# Mutating a nanobody against a YecA family protein

The starting design is a 114-residue nanobody that sits with its CDR2 along an exposed strand of the target, a YecA family protein from Pseudomonadota.

Target: MFDDANGPKLIYSKYGGPIEEDGITVEVRIYRLETSNEWTLEVVDDTGTSTVWEGTFSSDREAFIEFKLTVEEEGMVTFLNDPLDSEVAPVVRH

Starting nanobody: QVQLVESGGGLVQAGGSLRLSCAASGSISSFKKVGWYRQAPGKQRELVAAIHGGTRIKYADSVKGRFTLSRDNAKNTVYLQMNSLKPEDTAVYYCNVEDEEDYWGQGTQVTVSS

The two are predicted to dock like this:
């Protein structure tokens, strides 16, 4: 990264932004390189934990729909840090 | 039952890079989760990066932008590329797979010297 301080710029979709549901707030980031027509979907929880879809989307609307479908299927909890890191400390024996 | 083989750990200077590998005995695209956790002495094991549902990658805040998780489904192998390493990254790194249960590798030591 530091060998080119003027790397490609990102374009962010207006479909993104902060979203709160089920008492959980996430930042939805839908973005593309200015040189690309393919959009990336990223969701960041309030601790900074980042969930990034590996595939790209041909439109920002399709990325946002995927976010909504994921919430419908799995709930907002899917974006939080791993459940093993909950306050209920799991007993981990190697 | 899933068998995991980890490699790539070692000693590196701060600012350096390492690449960890984890070869799994099952299809990594079918697991609920596959990725990496780490544990420093006296601390709880913590998430580093993991692929969820075969399509999404989750990164802890402390490593995002520096670490990249990737995979080769044909080889059933996940990789953790670790760049801009800091002494705080010193830990045993464990490959983890969740199917119906959690499976763990033996761990590989990463030591970052200042």
């Amino acid at each position: 990264m530091f060998d080119d301080a003027n790397g490609p710029k990102l374009i962010y979709s207006k479909y993104g932004g902060p979203i709160e549901e089920d008492g959980i707030t996430v930042e939805v980031r839908i973005y593309r390189l200015e040189t690309s027509n393919e959009w990336t979907l990223e969701v960041v929880d309030d601790t900074g934990t980042s969930t990034v879809w590996e595939g790209t989307f041909s439109s920002d609307r399709e990325a946002f729909i995927e976010f909504k479908l994921t919430v419908e299927e799995e709930g907002m909890v899917t974006f939080l840090n791993d459940p093993l890191d909950s306050e209920v400390a799991p007993v981990v024996r190697h | 039952q899933v068998q995991l083989v980890e490699s790539g750990g070692g000693l590196v200077q701060a600012g350096g890079s390492l690449r960890l590998s984890c070869a799994a005995s099952g299809s990594i695209s079918s697991f609920k989760k596959v990725g990496w956790y780490r544990q420093a002495p006296g601390k709880q094991r913590e998430l580093v990066a993991a692929i969820h549902g075969g399509t999404r990658i989750k990164y802890a805040d402390s490593v995002k932008g520096r670490f990249t998780l990737s995979r080769d489904n044909a080889k059933n192998t996940v990789y953790l590329q670790m760049n801009s390493l800091k002494p705080e990254d010193t830990a045993v790194y464990y490959c983890n797979v969740e199917d119906e249960e959690d499976y763990w590798g033996q761990g590989t030591q990463v030591t970052v010297s200042s």

All structures and binding outcomes here are computed predictions, and none comes from an experiment. Numbering is sequential along each chain, not by antibody convention.

Binder T55, I57 and Y59 form backbone hydrogen bonds with target E54, V52 and S50. Between them, binder R56 and K58 reach toward the helical region holding target E74, T78 and F79. Binder K33, Y37 and W104 meet the loop carrying target D82 and L84, and binder R71 pairs with target E54. Each round mutates the baseline, the best design so far.

## Round 1: R56Q + I57P

Binder R56 packs against target T51 and W53 and forms a salt bridge with E74, while binder I57 pairs with the target's V52 backbone. The predicted effect is strongly unfavorable for binding, with no reliable pose. Lost charge and proline's missing backbone NH could both contribute.

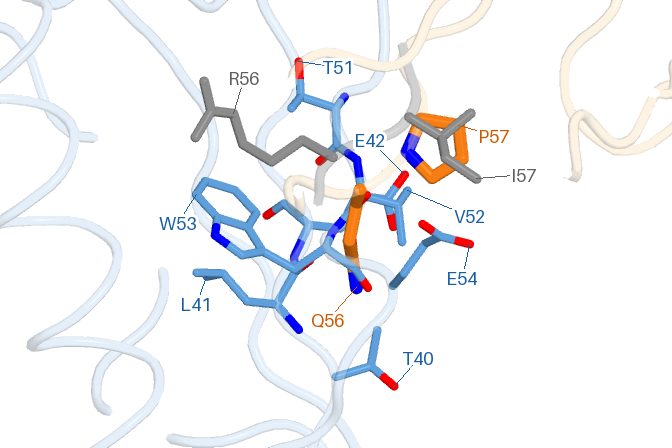
R56Q + I57P laid onto the baseline pose near target T51 to E54, with old side chains gray, new ones orange and target residues blue. Dashes in these pictures mark polar contacts in a single prediction; the discussion ignores those that don't recur across predictions.

## Round 2: Y59H

Binder Y59 hydrogen-bonds to target S50, backbone to backbone. In the modelled complex, Y59H enhances affinity and becomes the baseline. Histidine keeps the same bond, so the contacts do not explain the gain.

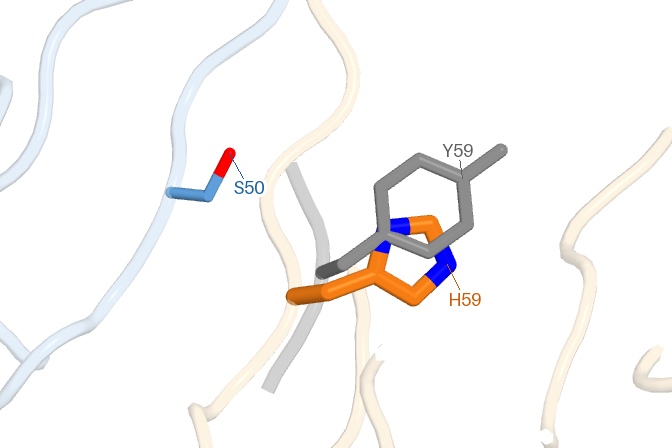
Y59H beside target S50.

## Round 3: K58L

Binder K58 lies against target T49 and F79, hydrogen-bonds to the T78 and L80 backbone and, in this baseline, pairs with D82. With K58L, predicted binding gets worse. Only the T49 packing survives, probably because leucine lacks lysine's reach and polar tip.

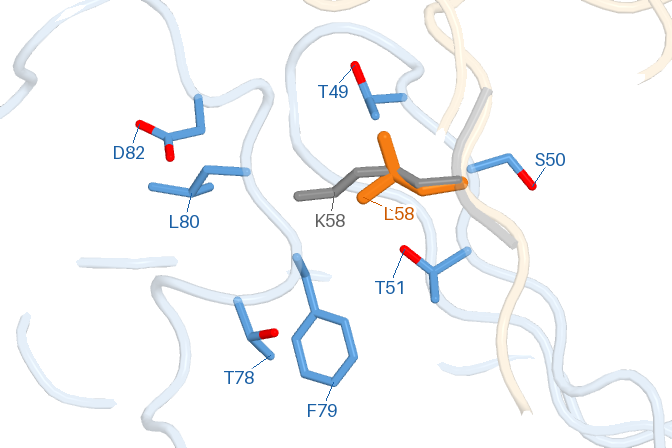
K58L among target T49, T78, F79, L80 and D82.

## Round 4: R56Y + I57K + H59Y + D102N

Binder R56 pairs with target E74, I57 and H59 hold the target strand, and D102 has no stable contact. With these mutations in place, the target is predicted to be engaged far worse than by the baseline.

Binder Y56 keeps the packing and hydrogen-bonds to target E74 and T78, but carries no charge. Binder K58 slips off target T49 and F79 onto T51, and binder R71 loses its salt bridge. No single cause is isolated.

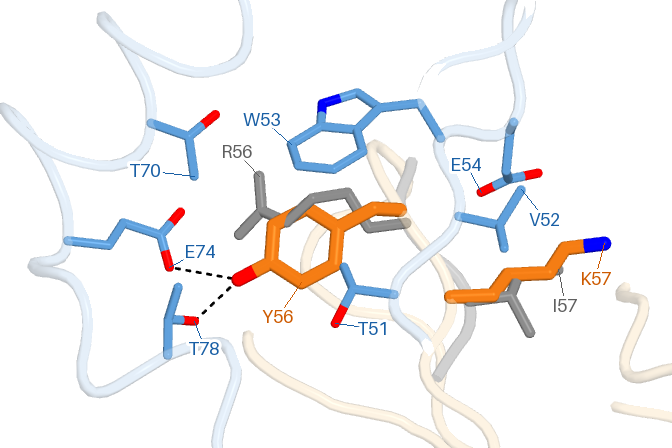
R56Y + I57K near target V52, W53, E54, E74 and T78.

## Round 5: I57K + D102Y

Binder I57 pairs with target V52 and rests on E54, while binder D102 has no steady partner. Predicted binding is about level, and the baseline stays. Lysine keeps both contacts, suggesting that position 57 works mainly through its backbone. Binder Y102 gains packing on target L84 as binder R45 loses it.

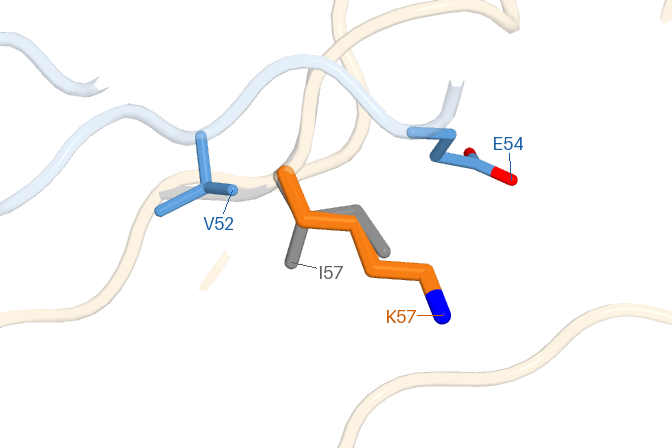
I57K beside target V52 and E54.

## Round 6: K58Y

Binder K58 bonds to the target backbone at T78 and L80. Computed target engagement with K58Y is sharply reduced, and no dependable pose emerges. A rigid ring probably cannot follow lysine's path to those backbone groups.

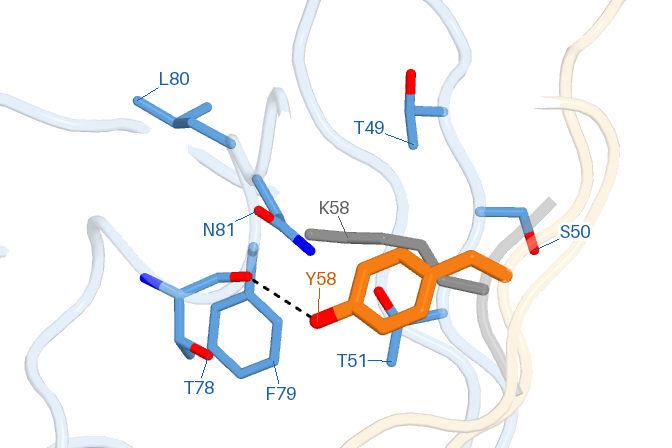
K58Y near target T49, T78, F79 and L80.

## Round 7: R56P

Binder R56 spans target T51, W53 and E74. Proline here is predicted to be highly unfavorable, leaving the pose uncertain. It removes the long charged side chain and may also distort the paired strand.

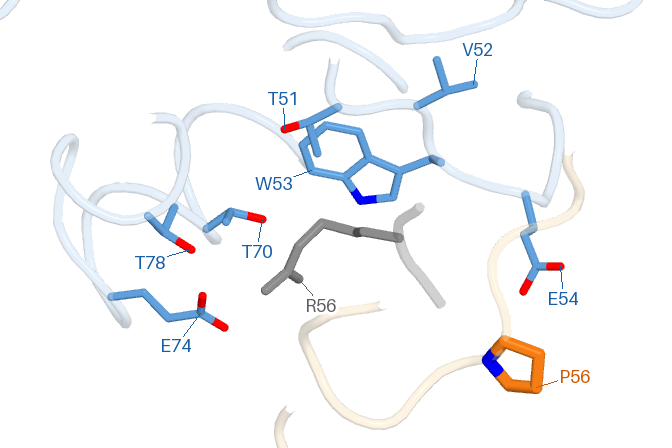
R56P laid onto the baseline pose near target T51, W53 and E74.

## Round 8: R56W + D102E

Binder R56 supplies both packing and charge, while D102 has no regular contact. This variant greatly reduces modelled affinity. Tryptophan still packs on target T51 and W53 but loses the E74 salt bridge, and binder E102 finds no partner. Packing alone appears insufficient at 56.

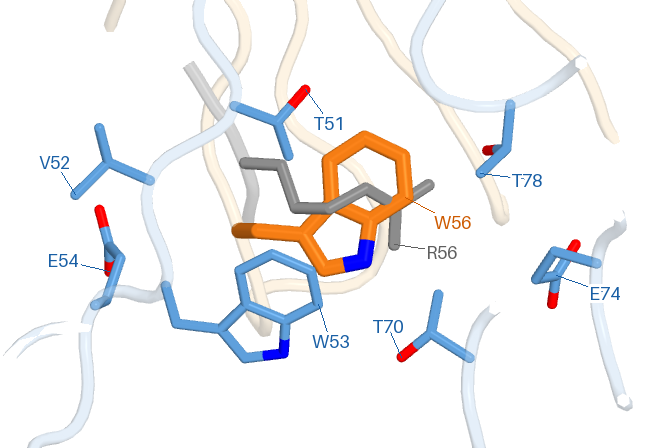
R56W near target T51, W53 and E74.

## Round 9: R56Y + I57V + K58R + D102N

Binder R56 and K58 pair with target E74 and D82, I57 holds the strand, and D102 is free. Here predicted binding gets worse.

The pose shifts. Binder Y56 hydrogen-bonds to target E74 and T78, R58 to target T51 and the T78 to L80 backbone, and L47 to target N81. These bonds apparently do not repay the salt bridges lost at binder 56, 58 and 71.

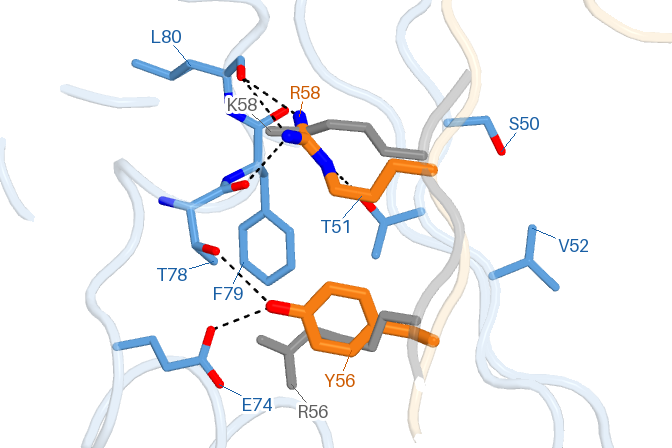
K58R + R56Y near target T51, E74, T78, F79 and L80.

## Round 10: R56T

Binder R56 reaches across target T51 and W53 to E74. With threonine in place, predicted engagement is far worse and no pose is trustworthy. Threonine suits strands, so the loss probably reflects missing length and charge more than backbone strain.

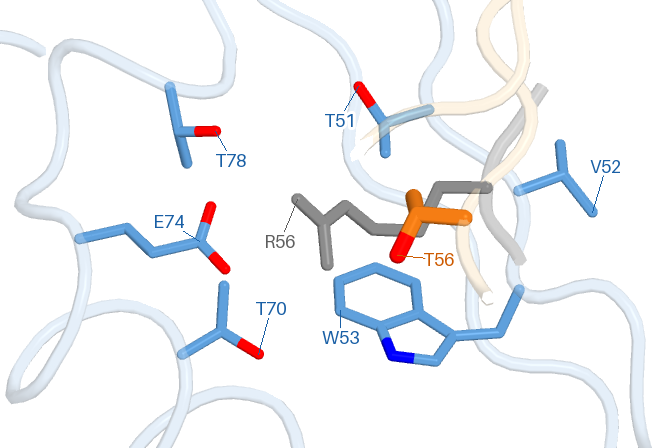
R56T near target T51, W53 and E74.

## Round 11: G54L + H59Y + E101R + D102S

Binder G54 grazes target E54, H59 pairs with target S50, and E101 and D102 have no lasting contacts. Predicted binding is much lower. Contacts at all four positions are unchanged and leave the drop unexplained.

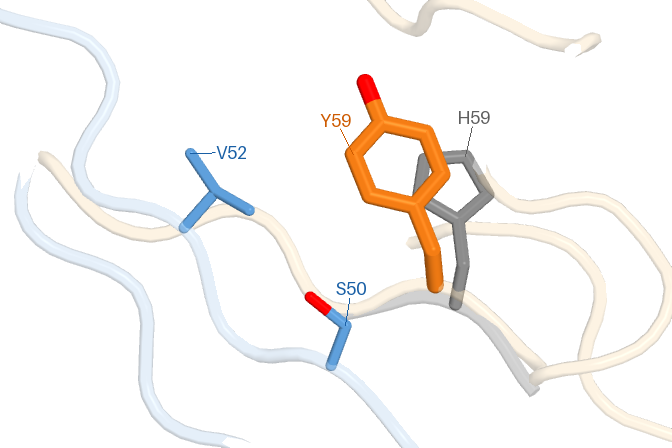
H59Y beside target S50 and V52.

## Round 12: S29A + H59Y + E100D + D102E

Of these binder residues, only H59 steadily touches the target, at S50. Modelled engagement is reduced relative to the baseline. No contact changes at these positions, though restoring tyrosine at 59 may undo the gain from round 2.

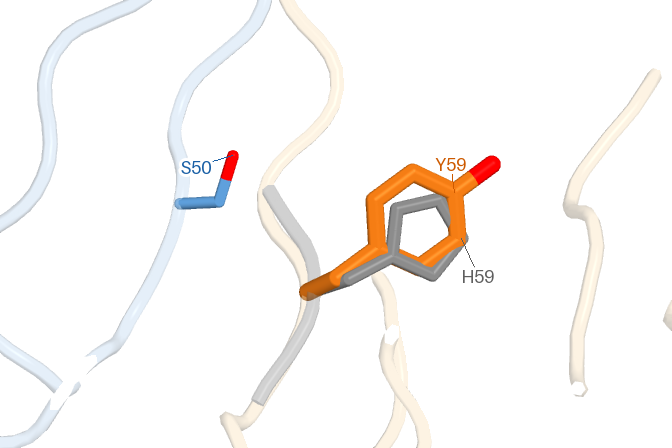
H59Y beside target S50.

## Round 13: T55S + R56G + I57L + K58I

Binder T55 and I57 pair with the target strand, while R56 and K58 reach the helical region. The computed effect is severely unfavorable, with no credible pose. Removing both long, positive side chains is the likely cause.

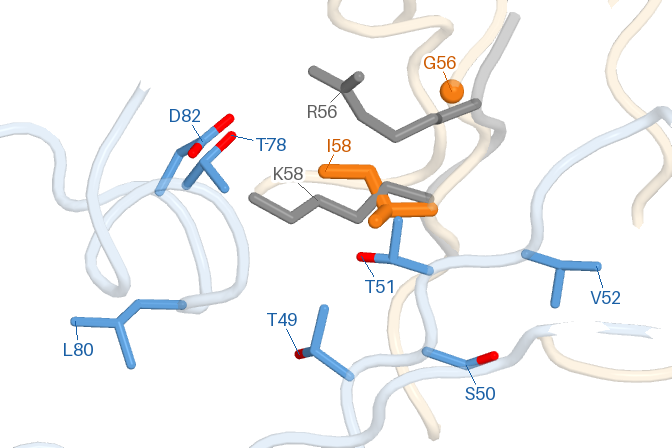
K58I + R56G laid onto the baseline pose near target T49, T51, T78, L80 and D82.

## Round 14: G53R + H59T

Binder G53 has no stable contact, and H59 pairs with target S50. The variant enhances predicted affinity and becomes the baseline.

Binder R53 packs against target E74 and gives it a second salt bridge, while T59 keeps the backbone bond. The pose shifts, and binder R45 leaves target L84. The added charge pair is a plausible reason, but neither mutation is tested alone.

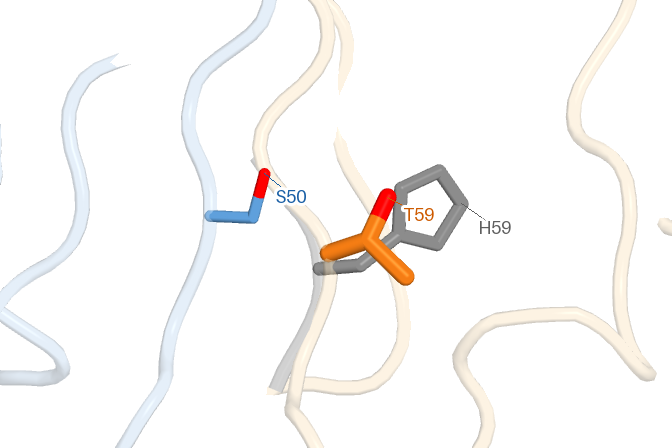
H59T beside target S50.

## Round 15: E100D + E101D

Neither of these binder CDR3 glutamates steadily contacts the target. Predicted binding stays about where it was, and the baseline is kept. The aspartates keep the charge and likewise find no partner.

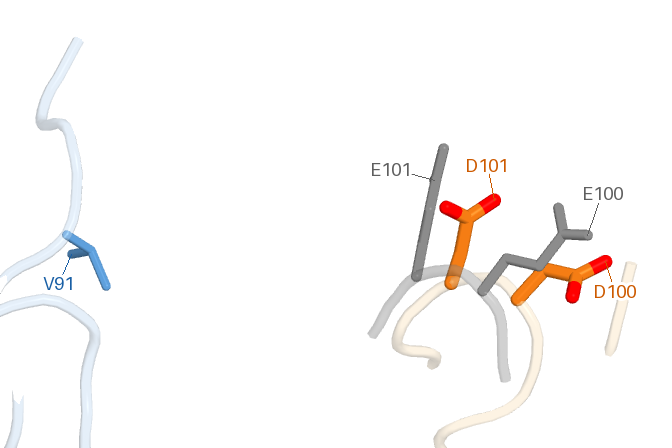
E101D + E100D with target V91.

## Round 16: T55Y + R56F + K58V + T59L

Binder T55 and T59 pair with target E54 and S50, R56 with target E74, and K58 with the target's T78 and L80 backbone. The target is predicted to be engaged far worse, without a convincing pose. Hydrophobic side chains presumably cannot replace the polar bonds at 56 and 58.

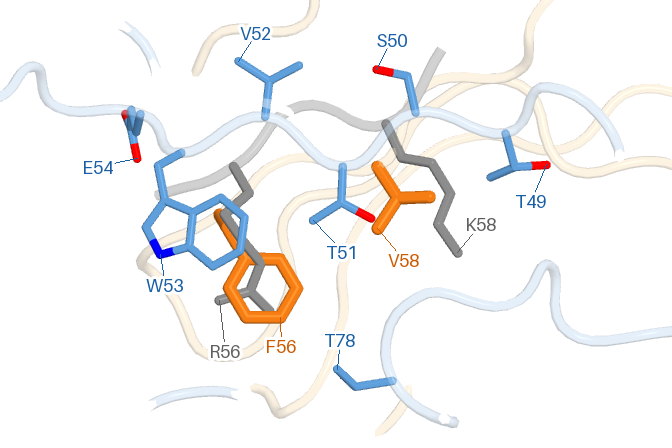
R56F + K58V near target T49, T51, W53 and T78.

## Round 17: H52I + G54S + E101D + D102E

Binder H52 and G54 brush target T78 and E54, while E101 and D102 have no steady contacts. Predicted binding is higher, and this becomes the baseline.

The light contacts persist, binder E102 now grazes target L84, and binder R56 gains a hydrogen bond to target T78. The mutations may help indirectly by seating R56 better, though none can be credited individually.

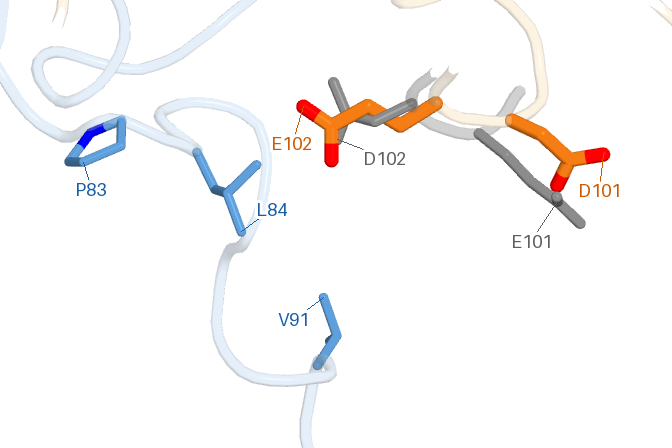
D102E + E101D near target P83, L84 and V91.

## Round 18: K33R + T55S + R56F + K58R

Binder K33 no longer has a regular contact, T55 pairs with target E54, and R56 and K58 both bond to target T78. Computed engagement is greatly reduced, and the pose is unresolved. Phenylalanine cannot make R56's polar bonds, which makes it a likely contributor.

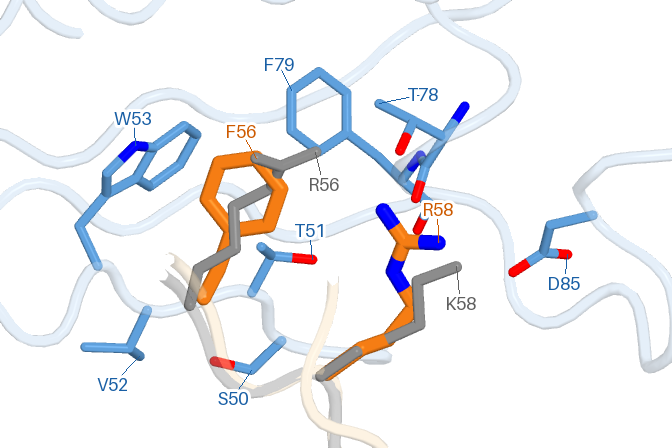
K58R + R56F laid onto the baseline pose near target T51, W53, T78 and F79.

## Round 19: R56F + I57S + T59Q + E102N

Binder R56 bonds to target E74 and T78, I57 and T59 hold the strand, and E102 brushes target L84. The predicted effect is strongly unfavorable.

The backbone pairing survives, and binder S57 hydrogen-bonds to target E54, but F56 keeps only its packing. Binder R53 loses packing on target E74, K58 moves from target T49 to T51, and R71 loses its salt bridge. Again, strand pairing seems insufficient without arginine at 56.

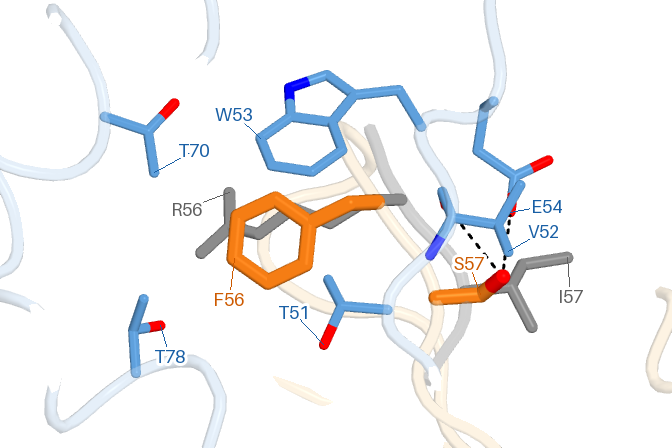
R56F + I57S near target T51, W53, E54 and T78, with the baseline binder laid onto the new pose.

## The final design and what the target wants

The best design comes from round 17 and carries H52I + G53R + G54S + Y59T + E101D + D102E. It is predicted to bind far better than the start, with a confidently modelled interface.

Final nanobody: QVQLVESGGGLVQAGGSLRLSCAASGSISSFKKVGWYRQAPGKQRELVAAIIRSTRIKTADSVKGRFTLSRDNAKNTVYLQMNSLKPEDTAVYYCNVEDEDEYWGQGTQVTVSS

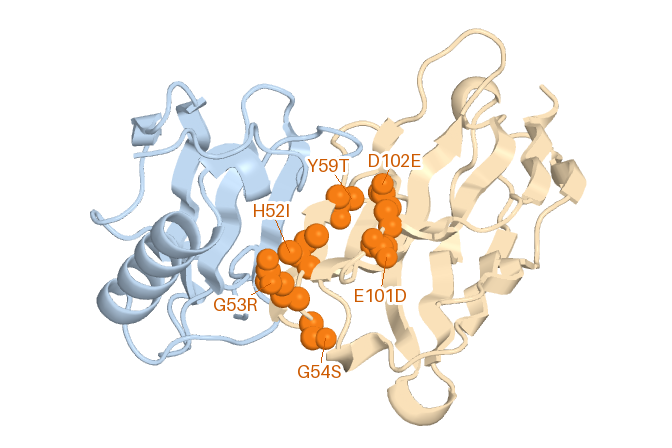
The final complex, with the target pale blue, the binder pale orange and side chains that differ from the start as orange spheres.

The predictions favor a CDR2 whose backbone at 55, 57 and 59 pairs with target E54, V52 and S50. Binder 57 appears to accept lysine as well as isoleucine. At 59, histidine outperforms tyrosine, and threonine accompanies a further gain.

They also favor long, positive side chains directed at the helical region. Keep arginine at binder 56, where it packs on target T51 and W53 and bonds to E74 and T78. Keep lysine at binder 58 for target T49, F79 and the T78 and L80 backbone. Every variant replacing either fares worse. Arginine at binder 53 adds a second partner for target E74.

Framework contacts complete the modelled site, with binder D61 and K64 at target G48, R71 at target E54 and W104 on target L84. CDR3 positions 100 to 102 make little contact and appear to tolerate acidic swaps. The predictions argue against proline in the paired strand and against short, aromatic or uncharged replacements at 56 and 58, even those that keep the packing or add hydrogen bonds.